# Sequence changes in a two-helix minibinder against a bacterial hydrogenase maturation protease

## The two chains and the site

The target was a bacterial hydrogenase maturation protease, an enzyme of the family that trims the hydrogenase large subunit as its metal centre is completed.

Target sequence: MIATTLVVGLGNPILGDDGVGWRVAERVREAIDDPEVDVLCLSLGGLSLVEHLAGYRRAIIVDAMTTGAAPGSLHRFAARDLDELGVQHTASVHDLSLRSALAFARELGLDLPDDIRVVGVETRPEFEFGEGLGEAVGRAVPLAVAVVMDALQS

Starting binder, 76 residues: KRKKTKEELERDLERFEGVMGNPAIEAAIFVGALLALGEKTGSELLLDNAEELDKAAKDYIARAIEAFERYLEENQ

Every structure and outcome below was computed, not measured: each effect came from comparing how a structure prediction model judged the interfaces. Whether any of these designs binds in reality is unknown.

The binder met the target mainly through two helices. Near the middle of helix 1, binder Phe30, Ala33, Leu34 and Leu37 covered target Leu47, Ser100, Phe104 and Leu108. On helix 2, binder Leu45 and Leu46 lay against target Ala103, Leu53 against Leu96, and Tyr60 against Leu15, Asp18, Val93 and Phe127. Towards the outer end, binder Asp12, Phe16, Phe68 and Tyr71 gathered around target Phe129. Acidic target residues, among them Asp18, Glu107 and Glu131, bordered these greasy patches.

Each variant below was compared with the reference, the best design up to that point.

## I25A and Y60R

The first variant shortened binder Ile25, a helix 1 residue without a steady target contact, and replaced Tyr60 on helix 2. Tyr60 packed against target Leu15, Asp18, Val93 and Phe127 and hydrogen-bonded to Asp18. Computed binding went down, and the starting design remained the reference. Arg60 formed a salt bridge with target Asp18 and a hydrogen bond to His94, but lost the contact with Leu15. The new charge pairing probably did not repay the loss of the aromatic ring.

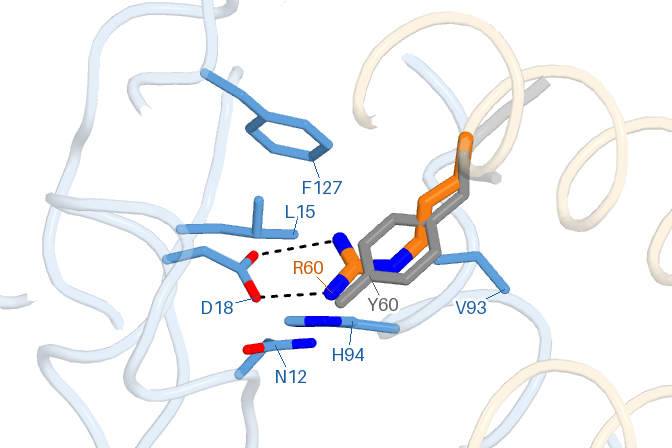
Close-up of Y60R, with the old side chain in gray, the new one in orange and target residues, including Leu15, Asp18 and Phe127, in blue. Only one of the repeated predictions is pictured each time, with dashes for its possible hydrogen bonds; the text follows the consensus of the predictions, so the two can differ.

## F16Y and A67L

Here binder Phe16, which packed on target Phe129, gained a hydroxyl group, and binder Ala67, a small helix 2 residue against target Phe127 and Glu128, was enlarged to leucine. Computed binding went down sharply, so the reference stood. The model settled on no reliable placement, leaving no new contacts to describe. The bulk added at position 67 may have been hard to fit, though the pair was not separated.

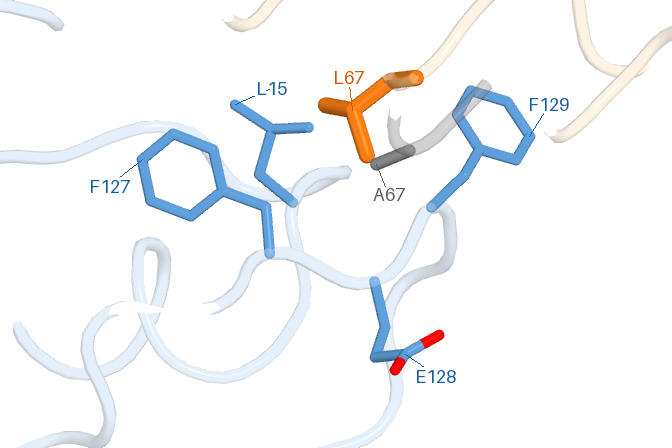
Close-up of A67L, laid onto the earlier design's pose, with target Phe127, Glu128 and Phe129 among the residues drawn.

## K4R and L34E

K4R exchanged one basic residue for another in a binder loop that had no steady target contact. L34E put a negative charge on helix 1 where leucine had packed against target Ser100 and Phe104. Computed binding fell a long way, and the reference was kept. No dependable pose emerged. A charged group facing target Phe104 is a likely cause, since it would lose water without gaining a partner there.

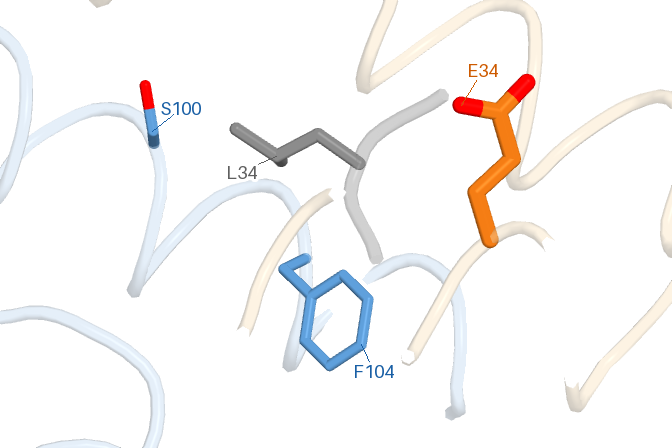
Close-up of L34E, laid onto the earlier design's pose, beside target Ser100 and Phe104.

## T41I and E52S

Binder Thr41, at the end of helix 1, both packed against target Glu107 and hydrogen-bonded to it; isoleucine could not keep that bond. On helix 2, binder Glu52 lay against target Leu96, and serine shortened it. The result was a large drop in computed binding, with the reference unchanged. The complex was not placed with confidence. Loss of the polar contact with Glu107 may have contributed, but the two changes cannot be told apart.

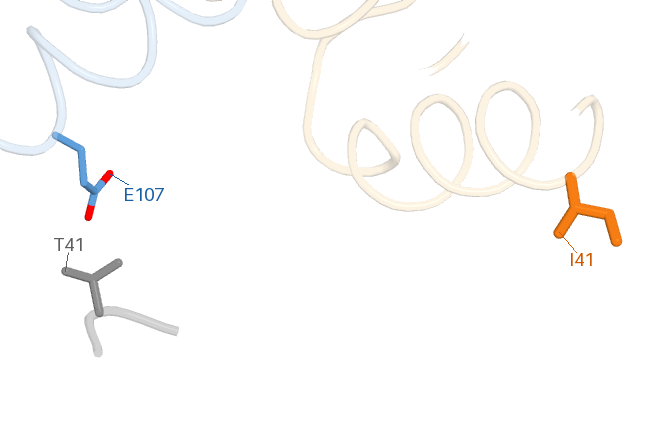
Close-up of T41I, laid onto the earlier design's pose, beside target Glu107.

## L46I and A64R

L46I altered the shape of a helix 2 side chain that touched target Ala103 and Glu107. A64R replaced a small residue against target Leu15 with a long, charged one. Computed binding went down, and the reference did not change. Both new residues kept their predecessors' contacts, yet binder Thr41, Leu45 and Tyr60 each lost packing, against target Glu107, Ala103 and Asp18 respectively. Arginine's bulk may have shifted the helices slightly, though the contacts do not prove it.

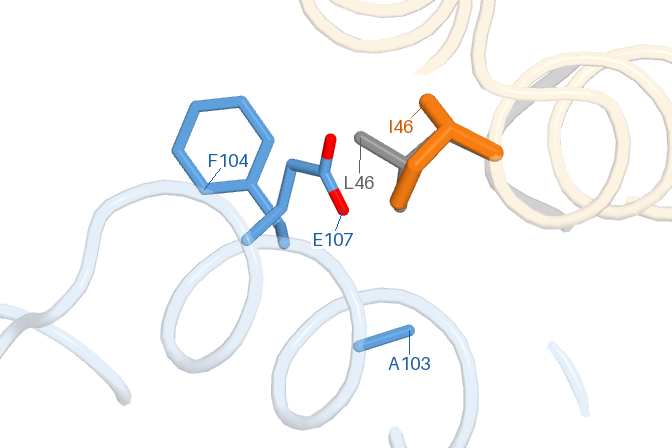
Close-up of L46I, with target Ala103, Phe104 and Glu107.

## L46F and N49H

Position 46 next received an aromatic ring, while binder Asn49, which packed on target Ser100, became histidine. Computed binding was essentially level, and the reference stayed in place. Phe46 added target Phe104 to its contacts, and His49 reached Arg99 and hydrogen-bonded to Ser100. Against this, Thr41 lost its hydrogen bond to target Glu107, and binder Ala33 and Leu37 each gave up a contact. The gains and losses plausibly cancelled.

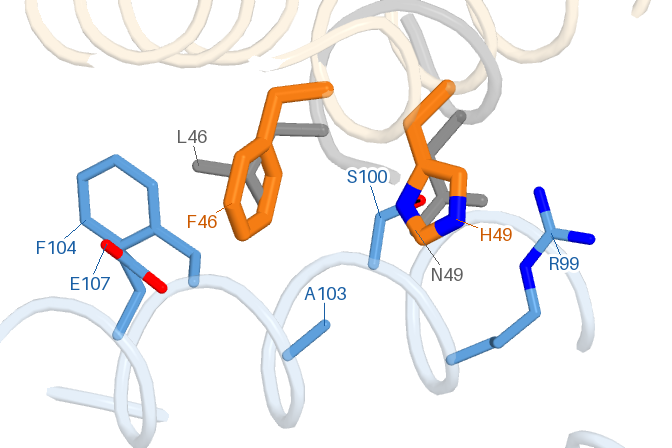
Close-up of L46F and N49H, with target Arg99, Ser100, Ala103, Phe104 and Glu107.

## I25A and L35K

I25A returned with a different partner, L35K. Both positions were on helix 1, and neither had a steady contact with the target. Computed binding went up, and the design carrying Ala25 and Lys35 became the reference. Neither new side chain touched the target. Nearby, binder Pro23 came to pack on target Leu44, and Glu26 exchanged its hydrogen bond to Ser43 for one to the backbone of Leu44. The contacts explain little of the gain; replacing two greasy residues away from the interface may simply have suited the binder itself.

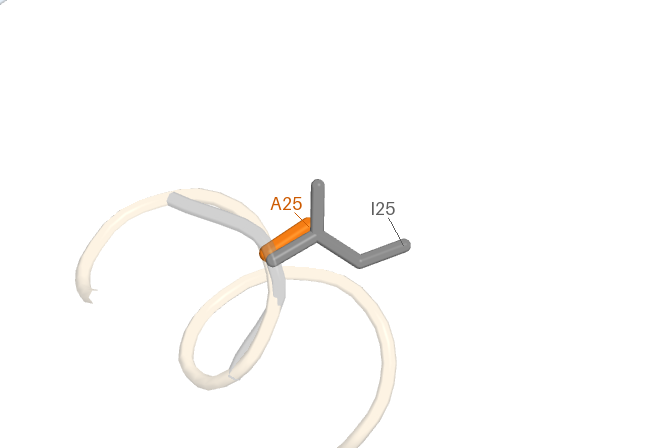
Close-up of I25A, where no target residue lies close enough to be drawn.

## L34K and Y71Q

On this new reference, L34K placed a positive charge where leucine packed against target Ser100 and Phe104. Y71Q removed an aromatic ring that lay on target Phe129, near the end of helix 2. Computed binding dropped heavily, and the reference held. The pose was again unreliable. As with glutamate at position 34, a charge amid greasy surroundings is the likelier problem, though Gln71 changed at the same time.

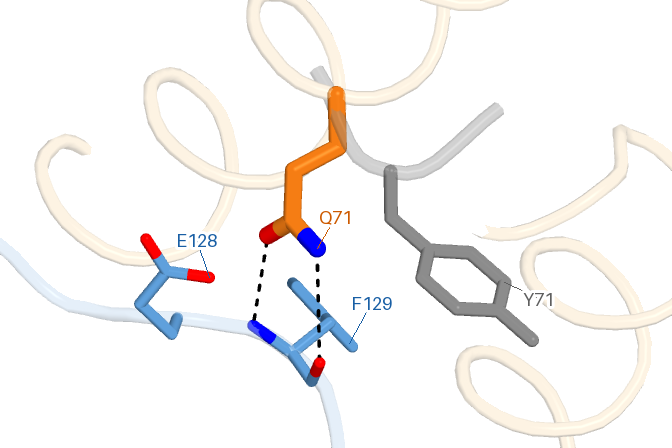
Close-up of Y71Q, with target Glu128 and Phe129.

## A56I and Y71V

Binder Ala56, a small helix 2 residue against target Val93, was enlarged to isoleucine, and Tyr71 was cut back to valine, again at target Phe129. Computed binding went far down, leaving the reference as it was. With no trustworthy placement, the cause stayed open. Extra bulk at position 56 could have crowded the helix against the target.

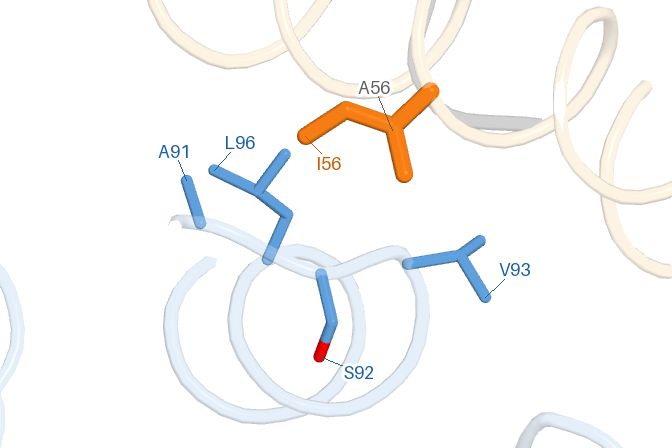
Close-up of A56I, laid onto the earlier design's pose, with target Val93 and Leu96 among the residues drawn.

## N49D and Y60L

N49D gave a negative charge to the residue packed on target Ser100. Y60L kept a greasy side chain but removed both the ring and the hydroxyl group from a residue that, in this reference, touched target Leu15, Asp18, Leu44, Val93 and Phe127 and hydrogen-bonded to Asp18. A steep fall in computed binding followed, and the reference was retained. The model gave no firm pose. Leucine cannot hydrogen-bond to Asp18 through its side chain, which may be part of the reason, but Asp49 could share the blame.

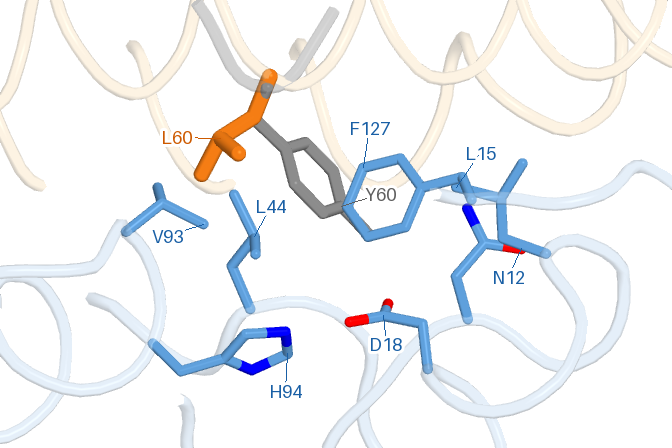
Close-up of Y60L, laid onto the earlier design's pose, with target Leu15, Asp18, Val93 and Phe127 among the residues drawn.

## E26N and E52V

Binder Glu26 hydrogen-bonded to the backbone of target Leu44, and asparagine was a shorter, uncharged replacement. Glu52, still against target Leu96, became valine. Computed binding went down, and the reference was unaltered. Asn26 made no steady contact, while Val52 still packed on Leu96. Tyr60 also lost its packing against target Asp18 and Leu44. The shorter side chain at position 26 probably failed to reach, but how much that mattered is unclear.

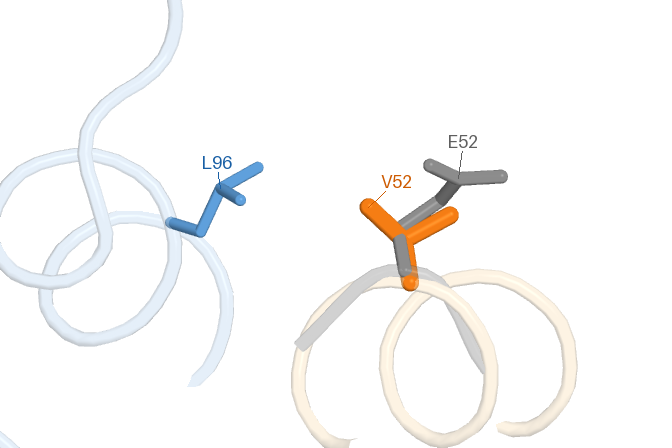
Close-up of E52V beside target Leu96.

## F16K and Y71S

This variant changed two aromatic residues that packed on target Phe129: Phe16 became lysine and Tyr71 became serine. Computed binding hardly moved, so the reference was not replaced. Lys16 had no steady contact, Ser71 still touched Phe129, and binder Asp12 lost its own contact there. Contact with Phe129 from these positions seems to have contributed little to the prediction.

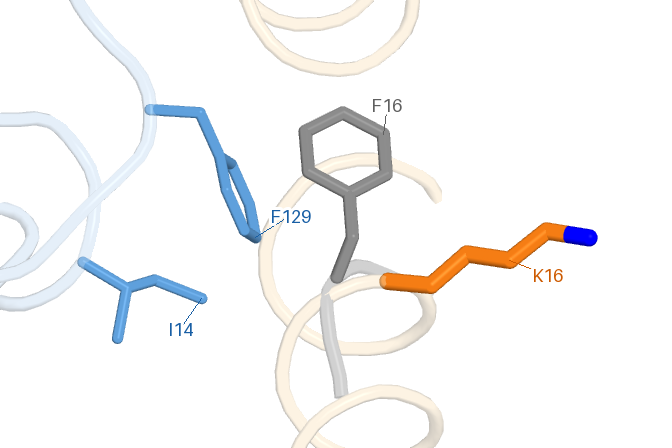
Close-up of F16K, with target Ile14 and Phe129.

## Y60R and A64M

Arginine was tried again at position 60, this time beside A64M, which enlarged the small residue against target Leu15. Computed binding went down by a large margin, and the reference remained. Arg60 again formed a salt bridge with target Asp18 but no longer touched Leu15 or Leu44; Met64 reached both Leu15 and Phe127. Once more, the charge pair apparently could not stand in for tyrosine's broader contact, although Met64 may have added to the loss.

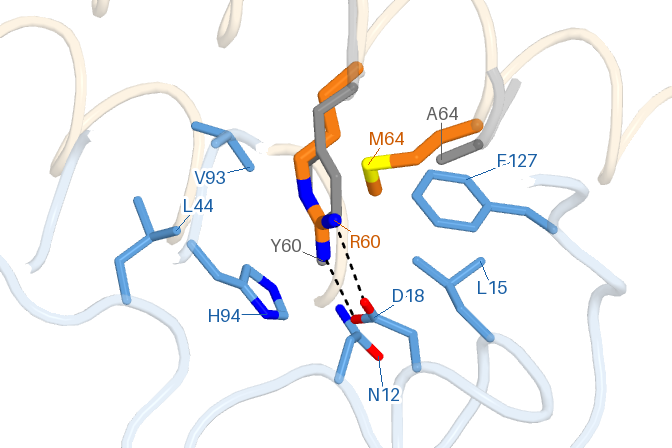
Close-up of Y60R and A64M, with target Leu15, Asp18, Leu44, Val93 and Phe127 among the residues drawn.

## P23V and Y71H

Binder Pro23, on helix 1, packed on target Leu44 and was changed to valine. Tyr71, on target Phe129, became histidine, a smaller aromatic residue. Computed binding went up, and Val23 and His71 joined Ala25 and Lys35 in the reference. Val23 made only slight contact with target Asn12, Ser43 and Leu44, while His71 stayed on Phe129. Arg15 gained packing on Ile14, yet Glu26 lost its bond to Leu44. These contacts do not clearly account for the rise; valine lacks proline's rigid ring, which may have eased the local helix.

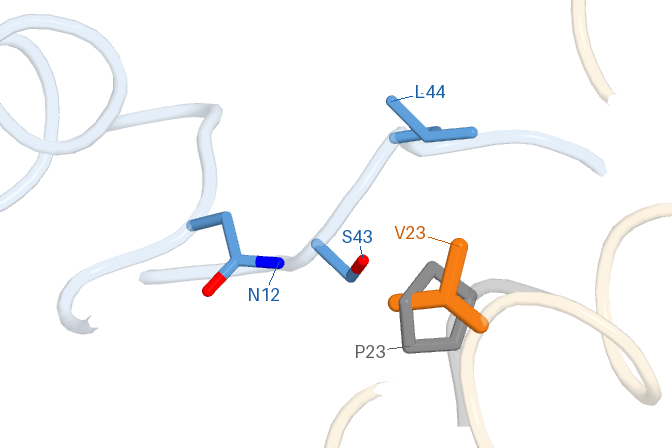
Close-up of P23V, with target Asn12, Ser43 and Leu44.

## L34I and R63Q

L34I kept a greasy side chain of equal size at the site of target Ser100 and Phe104. R63Q removed the charge from a helix 2 residue that packed on target Phe127 and hydrogen-bonded to the backbone of Pro125. Computed binding was practically unchanged, and the reference stayed. Ile34 kept Phe104 but lost Ser100; Gln63 kept Phe127 but lost the hydrogen bond. Preserving the greasy character at position 34 probably helped the variant hold level.

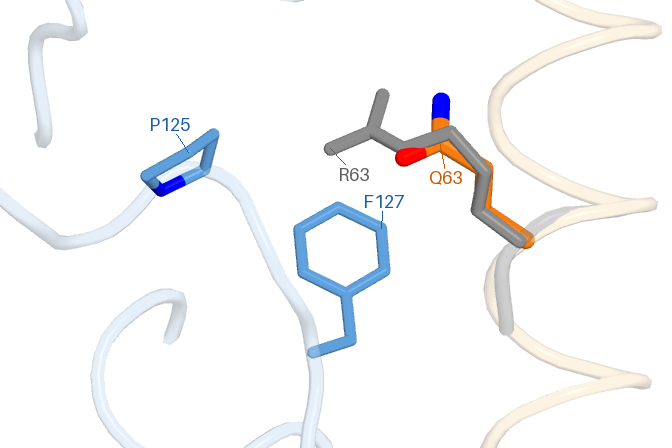
Close-up of R63Q, with target Pro125 and Phe127.

## D12E and A33R

D12E lengthened an acidic residue packed on target Phe129. A33R put a long, charged side chain on helix 1 where alanine touched target Leu47 and Phe104. Computed binding came out about equal, and the reference was kept. Glu12 still packed on Phe129, and Arg33 held Phe104 while losing Leu47. Arginine's long carbon chain may have covered Phe104 well enough to offset its charge.

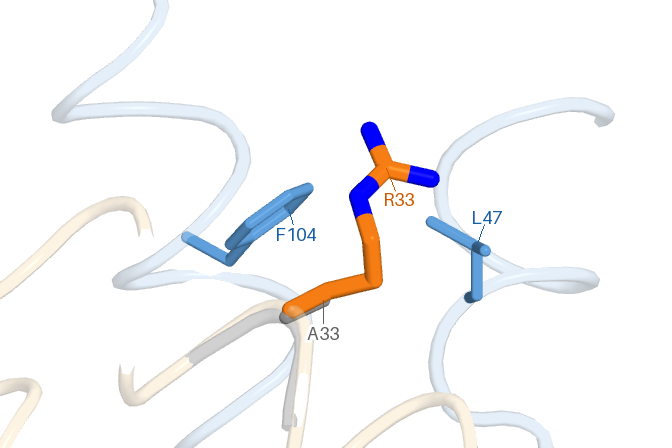
Close-up of A33R, with target Leu47 and Phe104.

## K1R and R70K

K1R was a like-for-like charge swap in a loop without a steady target contact. R70K, on helix 2, kept the positive charge but gave up arginine's larger head group; Arg70 had formed a salt bridge with target Glu126 and a hydrogen bond to the backbone of Phe127. Computed binding showed no real shift, and the reference stood. Lys70 made no steady contact, so those interactions seem to have carried little weight in the prediction.

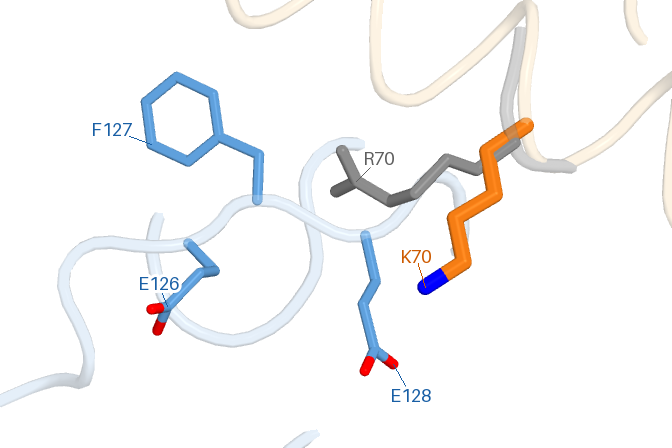
Close-up of R70K, with target Glu126, Phe127 and Glu128.

## The final design

The best design overall was therefore the one carrying P23V, I25A, L35K and Y71H. Its computed binding was far above that of the starting design, and its predicted interface was confident.

Final binder: KRKKTKEELERDLERFEGVMGNVAAEAAIFVGALKALGEKTGSELLLDNAEELDKAAKDYIARAIEAFERHLEENQ

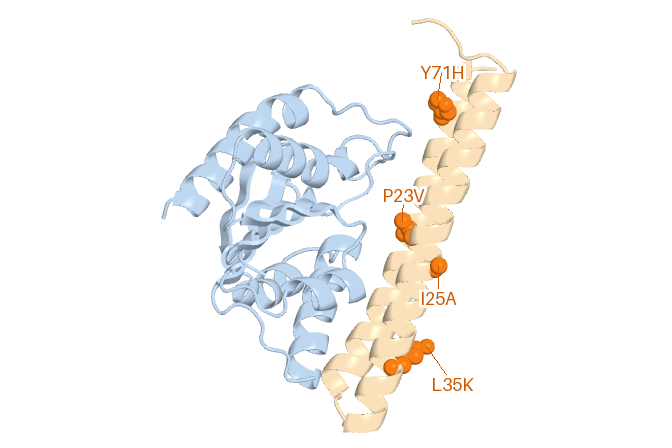
The whole final complex, with the target in pale blue, the binder in pale orange and the side chains that differ from the start shown as orange spheres.

## What this target wants from a binder

The predictions favored a greasy core on helix 1. At position 34, facing target Phe104, leucine and isoleucine were tolerated, while both variants with a charge there fell far, each alongside another change. The neighbouring position 33 was more forgiving, since arginine there cost nothing visible.

On helix 2, the predictions favored tyrosine at position 60, where a ring and a polar group together met target Leu15, Asp18, Val93 and Phe127. Every variant with arginine or leucine there lost computed binding, even when a salt bridge to Asp18 formed. Small residues looked preferable at 56, 64 and 67, where every enlargement accompanied a fall, but none was tested alone. Threonine at 41, beside target Glu107, and glutamate at 52, beside Leu96, also seemed worth keeping, with the same doubt.

The rim around target Phe129 and Glu126 asked for less. Position 71 accepted serine and histidine, and its glutamine and valine variants fell only in company with other suspect changes. Losing the contacts of Phe16 or Arg70 made little difference in the variants with lysine. Finally, both gains included changes at residues with little or no target contact, and neither pair was separated. The predictions thus favored protecting the greasy centre and Tyr60, avoiding charge at 34 and added bulk at the small helix 2 positions, and looking for improvement at the edges and away from the interface.